Scientist: How does a small helical binder grip a site made of exposed strands and loops, where nonpolar patches lie among charged side chains and backbone groups that water can satisfy just as well? The target is a putative pterin-4-alpha-carbinolamine dehydratase from Chloroflexota, and the starting design is a 93-residue minibinder.

Target sequence: MPDRLTDEQIAEGLARIPQWARVGDQLVRDFQFADFVAALGFIVEVGALAERANHHPEIVNTYGHVRLSLSTHDAGGITVLDLRLAEAISARVPWLRTPSG

Starting binder: SKYYSYKQIKLINELAKEVFEKYIKEDEDGEELEEELQEFVENFFSLVTIVYKDKNSDKDGMKYLQLQYGNKLSKKELEELFDYMKEKVKELQ

Colleague: It has to match both shape and polarity, replacing the hydrogen bonds to water that it breaks. All the structures and binding outcomes here are computed, not measured. Each candidate carries one substitution in the binder and is compared with the incumbent, the best design so far.

Scientist: In the binder's first helix, Asn13 hydrogen-bonds to the target's Gln32 and rests against it. What does N13Q do?

Colleague: The candidate is predicted to bind much more weakly, with no reliable docked structure. Glutamine keeps the amide but adds a methylene, which may carry it past its partner. The starting design remains the incumbent.

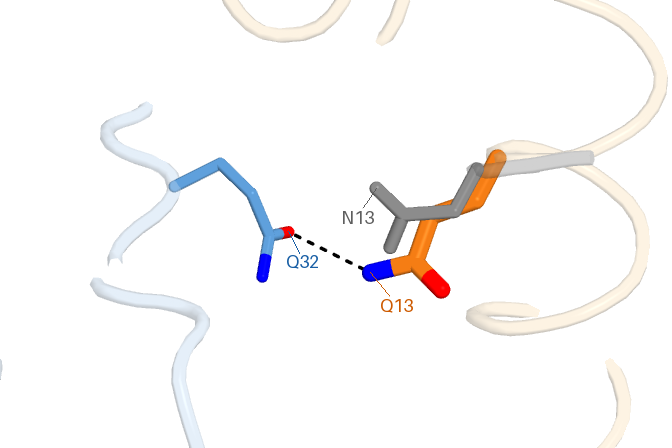
N13Q beside the target's Gln32, with the old side chain in gray, the new one in orange and target residues in blue. Each close-up shows one of several predicted models, with close polar atoms joined by dashes; the description keeps to bonds found in a majority of the models.

Scientist: Gln68, in the third helix, hydrogen-bonds to the backbone of the target's Pro18. How about Q68N?

Colleague: It outperforms the start in silico and becomes the incumbent. Asn68 keeps the hydrogen bond and also lies against Pro18, although the binder's Asn13 loses its packing on Gln32. The shorter amide probably fits this loop more snugly, with less flexibility to give up.

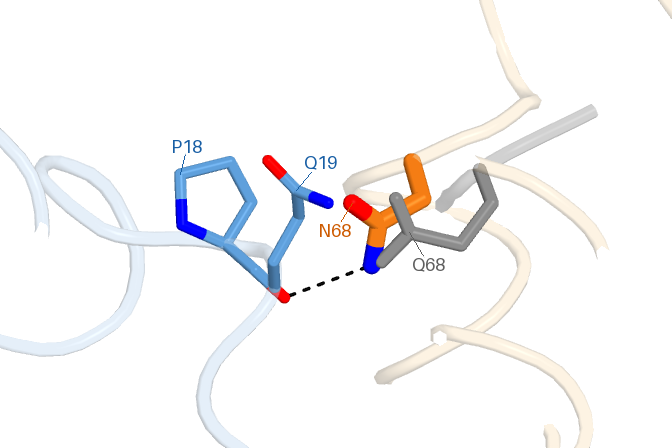
Q68N with the target's Pro18 and Gln19.

Scientist: In the same helix, Tyr64 hydrogen-bonds to the backbone of the target's Gln19 and covers Gln19, Trp20 and Ala21. What happens with Y64L?

Colleague: Predicted binding is far weaker, and no dependable pose emerges. Leucine is hydrophobic but has neither the broad ring nor the hydroxyl, and either loss could matter. Tyr64 stays.

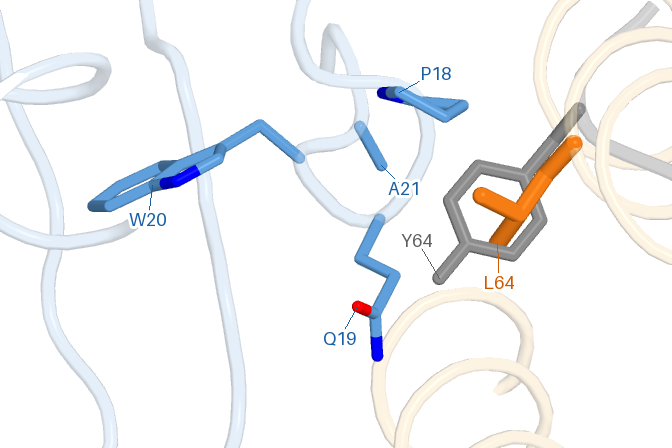
Y64L laid onto the earlier design's pose, with the target's Pro18, Gln19, Trp20 and Ala21.

Scientist: Gln38, in the second helix, hydrogen-bonds to the backbone of the target's Gln32. And Q38L?

Colleague: It performs about the same in silico, so the incumbent stands. Leu38 leans on Gln32 instead of bonding to it, suggesting that nonpolar contact roughly makes up for the lost hydrogen bond.

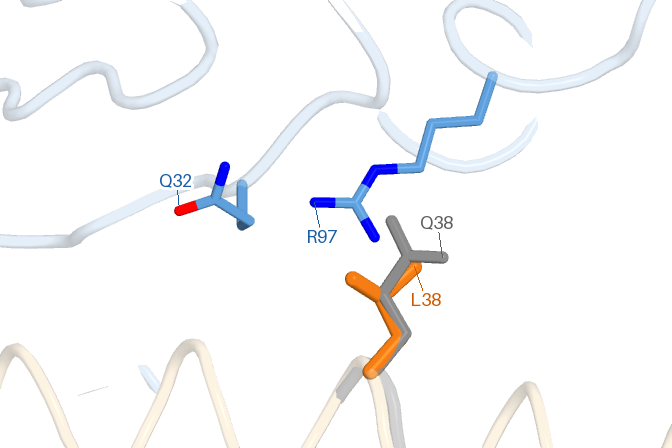
Q38L near the target's Gln32 and Arg97.

Scientist: One turn along, Glu42 contacts the target's Asp30, Phe31 and Gln32, hydrogen-bonds to the Gln32 backbone and forms a salt bridge with Arg97. What comes of E42D?

Colleague: This candidate is predicted to bind more tightly and takes over as incumbent. Asp42 retains the salt bridge, the hydrogen bond and the Phe31 contact. Meanwhile the binder's Gln38 gains contact with the target's Arg97, and its Val41 and Phe45 with Gln32. A shorter acid may let the helix settle closer while keeping the same polar partners.

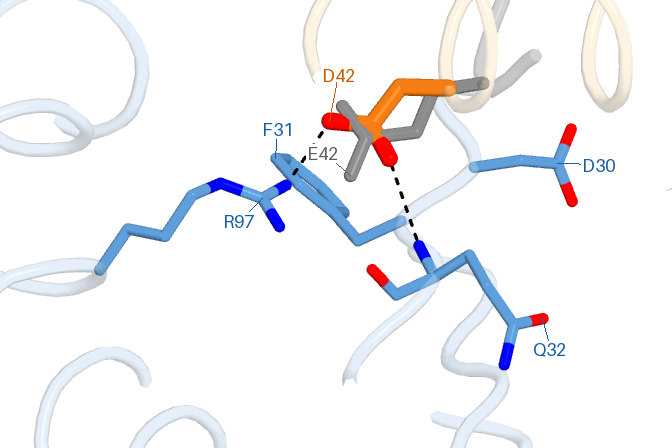
E42D among the target's Asp30, Phe31, Gln32 and Arg97.

Scientist: Farther along that helix, Ile50 sits against the target's Ala21. How does I50L fare?

Colleague: It underperforms in silico, so Ile50 is kept. Leu50 still reaches Ala21, but the binder's Tyr64 loses contact with the target's Trp20. Moving the side chain's branch point may disturb the neighboring tyrosine's fit.

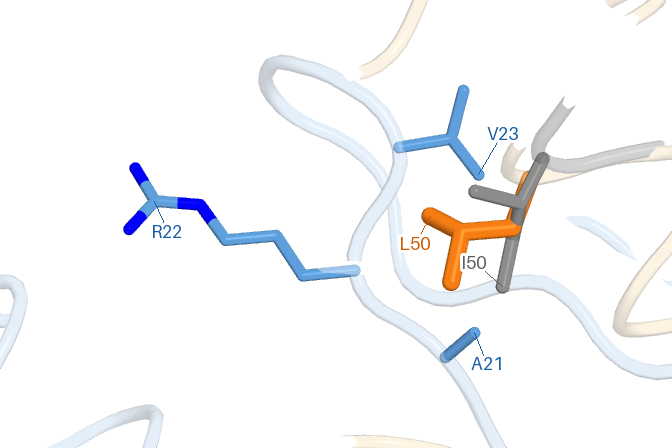
I50L beside the target's Ala21, Arg22 and Val23.

Scientist: Back in the first helix, Ile9 nestles against the target's Thr62 and His65. What about I9Y?

Colleague: The candidate is expected to bind much more weakly and has no convincing placement on the target. A tyrosine ring may be too large for the space that isoleucine fills. Ile9 remains.

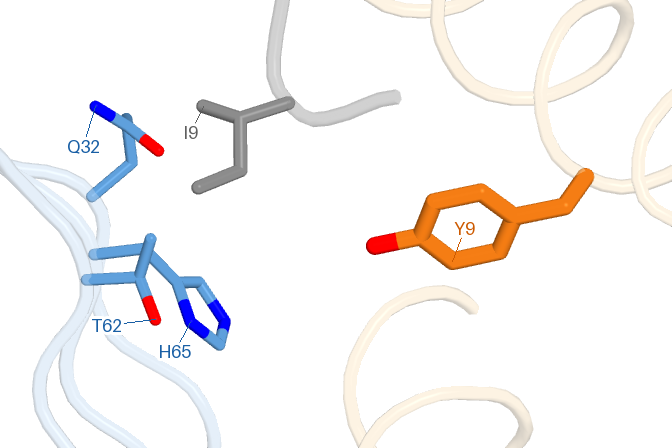
I9Y overlaid on the earlier design's pose, with the target's Gln32, Thr62 and His65.

Scientist: Lys63, in the third helix, only grazes the target's Ala11. What does K63S give?

Colleague: A design predicted to bind more tightly, and a new incumbent that also carries Q68N and E42D. Ser63 makes no persistent contact with the target. The binder's Leu67 gains packing on the target's Pro18, while Asn68 loses a contact with Gln19. Removing the long lysine may let the helix shift, but the contacts don't clearly explain the gain.

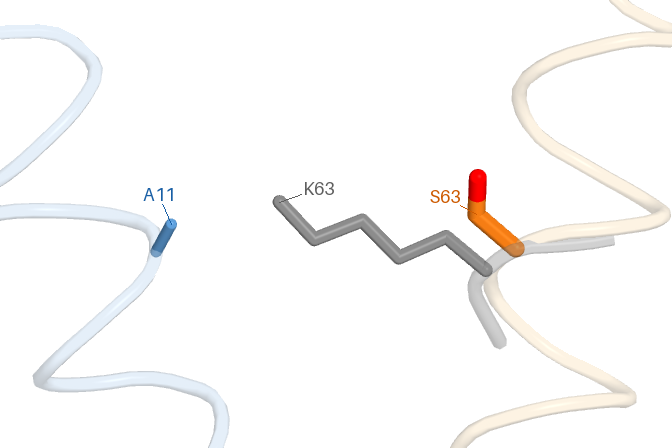
K63S near the target's Ala11.

Scientist: Leu67 now lies against the target's Ala15 and Pro18. How does L67I compare?

Colleague: It underperforms by a wide margin in silico, without a trustworthy pose. Isoleucine has the same volume but branches nearer the backbone, which could spoil both its reach and its fit in the helix. The incumbent keeps Leu67.

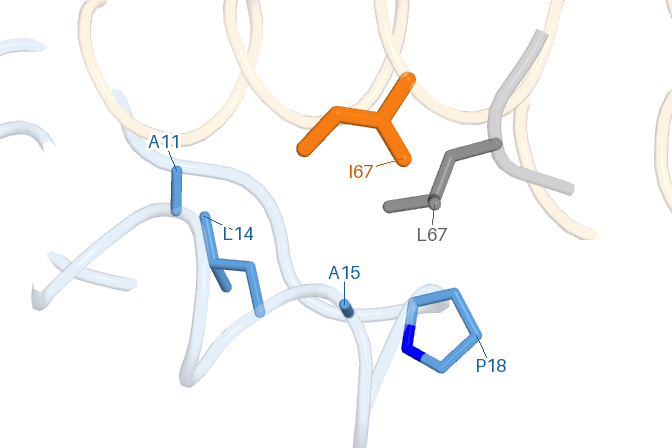
L67I laid onto the earlier design's pose, with the target's Ala11, Leu14, Ala15 and Pro18.

Scientist: Asp42 touches the target's Phe31, bonds to the Gln32 backbone and pairs with Arg97. What is the result of D42R?

Colleague: Binding is predicted to be far weaker, and the complex has no well-defined arrangement. The substitution would put a long, positive side chain opposite the target's Arg97, so repulsion and crowding are both plausible. Asp42 stays.

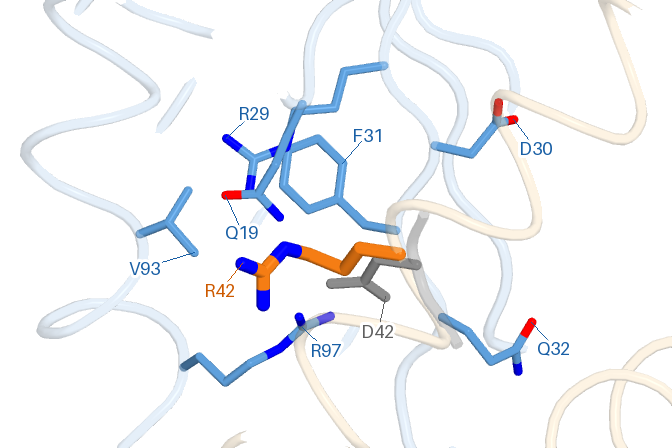
D42R placed on the earlier design's pose, with target residues including Arg29, Phe31, Gln32 and Arg97.

Scientist: Return to Tyr64, which spans the target's Gln19 to Ala21 and bonds to the Gln19 backbone. What about Y64I?

Colleague: It underperforms heavily in silico, with an uncertain binding mode, and is set aside. Like leucine, isoleucine probably covers too little of this stretch, and its side chain offers no hydrogen bond.

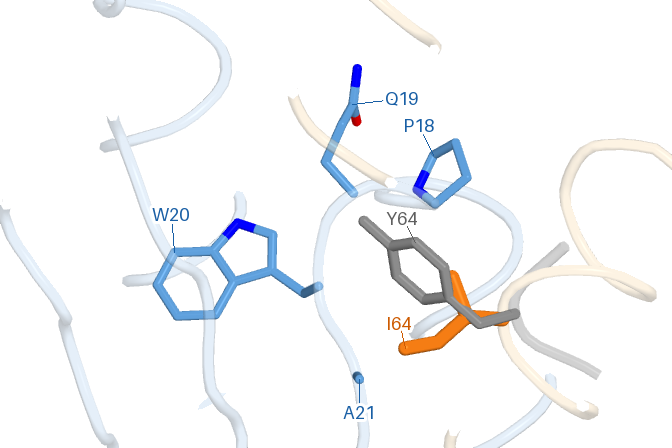
Y64I with the target's Pro18, Gln19, Trp20 and Ala21.

Scientist: Asn68 rests on the target's Pro18 and hydrogen-bonds to its backbone. And N68V?

Colleague: The candidate is predicted to bind much more weakly, so Asn68 is retained. Val68 still touches Pro18, but the hydrogen bond is gone. Glutamine and asparagine both supply that bond, which suggests that a donor matters here, though valine's branched shape could also hurt.

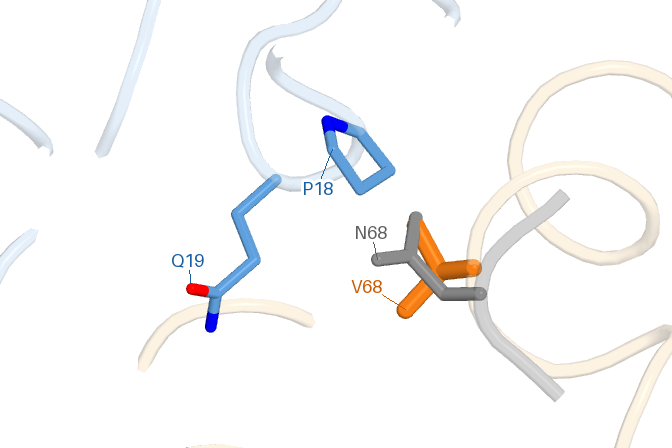
N68V beside the target's Pro18 and Gln19.

Scientist: What does Y64E do in place of the tyrosine's ring contacts and its bond to the target's Gln19 backbone?

Colleague: Modelled binding is far weaker, no credible pose appears, and the incumbent is unchanged. Glutamate is polar, but its carboxylate cannot donate to a backbone carbonyl as a hydroxyl can. Burying a charge where the ring sits would probably be costly too.

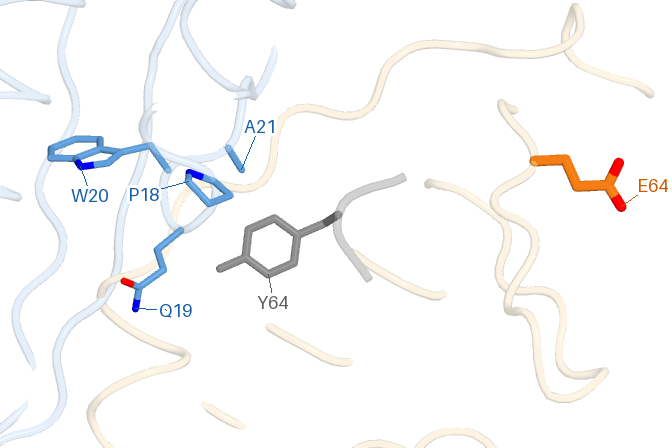
Y64E overlaid on the earlier design's pose, with the target's Pro18, Gln19, Trp20 and Ala21.

Scientist: Take Leu67 again, against the target's Ala15 and Pro18. How does L67Y do?

Colleague: In silico it underperforms severely, leaving Leu67 in place. Tyr67 only brushes the target's Ala11, Ala15 and Pro18. The flat ring seems unable to seat itself as leucine does, so the larger side chain makes poorer contact.

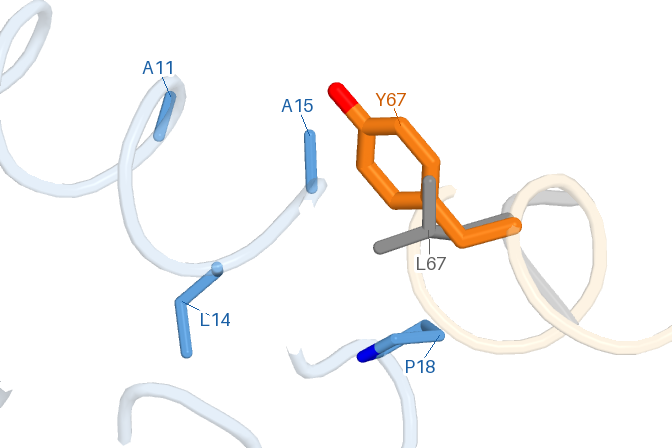
L67Y near the target's Ala11, Leu14, Ala15 and Pro18.

Scientist: D42E restores the original glutamate where Asp42 engages the target's Phe31, Gln32 and Arg97. What follows?

Colleague: It is predicted to bind much more weakly, and Asp42 is kept. Glu42 still touches Phe31, but now pairs with the target's Arg29 instead of Arg97 and loses the Gln32 backbone bond. The binder's Asn13 and Gln38 also lose their interactions with Gln32, and Asn43 its hydrogen bond to the target's Gln19. The longer acid may displace the helix. The direction agrees with E42D, though it is unclear why the gap is larger now that Ser63 is present.

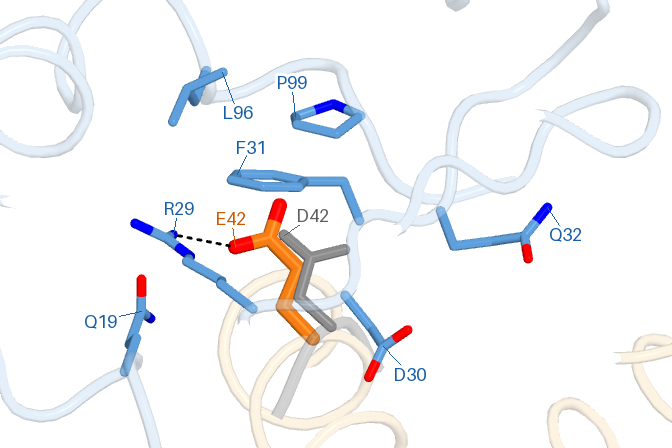
D42E with target residues including Gln19, Arg29, Phe31 and Gln32.

Scientist: And L67W, where leucine meets the target's Ala15 and Pro18?

Colleague: The incumbent is predicted to bind far more tightly than this candidate, which finds no reliable pose. The indole is probably too bulky. Together with the isoleucine and tyrosine results, that points to a preference for leucine's particular shape.

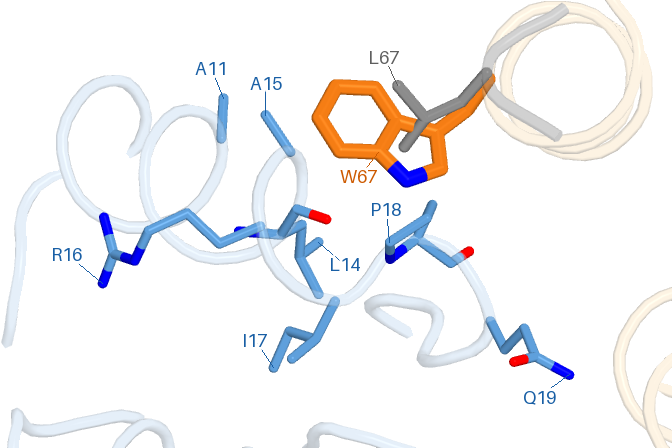
L67W laid onto the earlier design's pose, with target residues including Leu14, Ala15 and Pro18.

Scientist: Y64M puts a flexible chain where tyrosine covers the target's Gln19 to Ala21 and bonds to the backbone. How does it fare?

Colleague: It underperforms greatly in silico, with no dependable structure for the complex, so Tyr64 stays. Flexibility apparently cannot replace a rigid ring with a polar tip. Every replacement here removes both ring and hydroxyl, so their contributions cannot be separated.

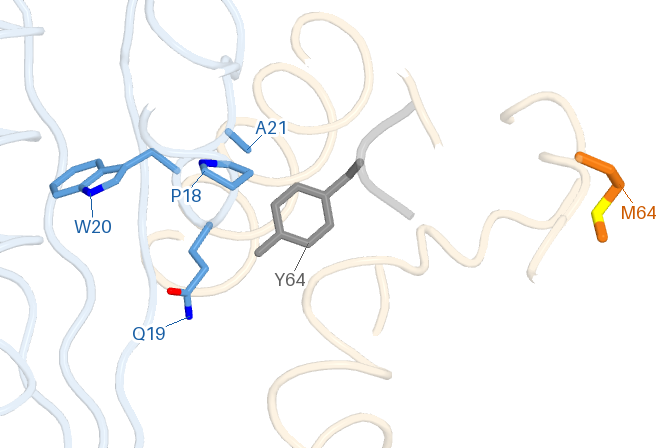
Y64M placed on the earlier design's pose, with the target's Pro18, Gln19, Trp20 and Ala21.

Scientist: What about I9H, where Ile9 contacts the target's Thr62 and His65?

Colleague: The candidate is predicted to bind more weakly and is not carried forward. His9 keeps those contacts and adds a hydrogen bond to His65, but the binder's Asn13 loses its packing on Gln32, and Leu67 on Pro18. This ring seems easier to accommodate than tyrosine's, yet it may shift the binder enough to outweigh the new bond.

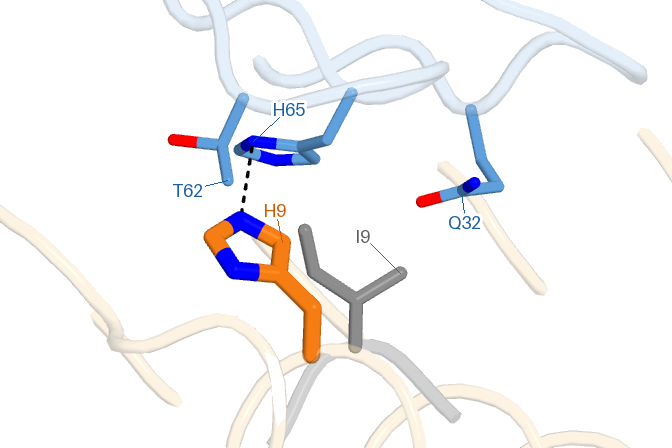
I9H with the target's Gln32, Thr62 and His65.

Scientist: Tyr6, in the first helix, lies against the target's Tyr63. What does Y6F do?

Colleague: Predicted binding is much weaker, with no convincing pose, and the incumbent stands. Only a hydroxyl is removed, and Tyr6 shows no hydrogen bond to the target, so the contacts don't explain this result.

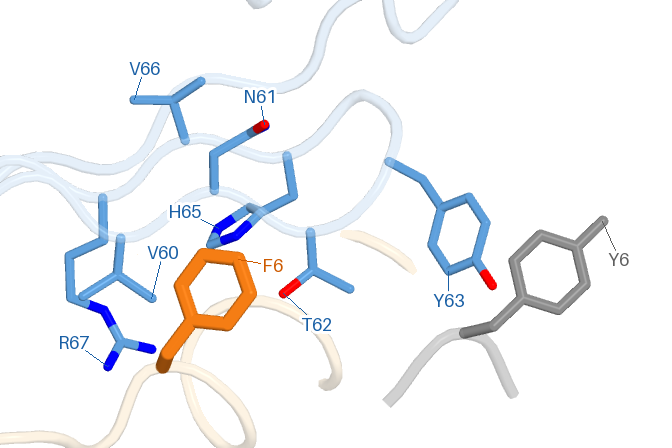
Y6F overlaid on the earlier design's pose, with target residues including Val60, Thr62, Tyr63 and His65.

Scientist: Which design comes out best overall?

Colleague: The one carrying E42D, K63S and Q68N. It far outperforms the start in silico, and its interface is predicted with confidence.

Final binder: SKYYSYKQIKLINELAKEVFEKYIKEDEDGEELEEELQEFVDNFFSLVTIVYKDKNSDKDGMSYLQLNYGNKLSKKELEELFDYMKEKVKELQ

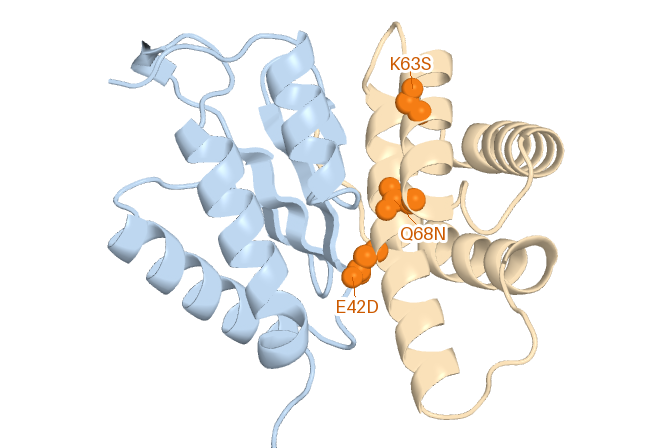
The final complex, with the target in pale blue, the binder in pale orange and the side chains that differ from the start as orange spheres.

Scientist: So what does this target want from a binder?

Colleague: The predictions favor a close fit, often with short side chains. In the binder's second helix, that means aspartate at 42, facing the target's Arg97 and Gln32 backbone, and isoleucine at 50 over Ala21. Position 38 accepts glutamine or leucine. The binder's Phe45, Ser46 and Thr49 gather around the target's Asp30, and its Lys2, Tyr3 and Tyr4 meet Glu58, Val60, His65 and Arg67, but no candidate tests those positions.

Along the target's Ala15 to Ala21, the predictions favor tyrosine at binder position 64, leucine at 67 and a short amide donor at 68, with serine preferred to lysine at 63. In the first helix they favor keeping Tyr6, Ile9 and Asn13.

They disfavor longer side chains at 13 and 42, a positive charge opposite the target's Arg97, rings at 9 and 67, and losing the hydrogen-bonding side chains at 64 and 68. Even conservative swaps, such as exchanging leucine and isoleucine or removing the hydroxyl of Tyr6, are predicted to weaken binding.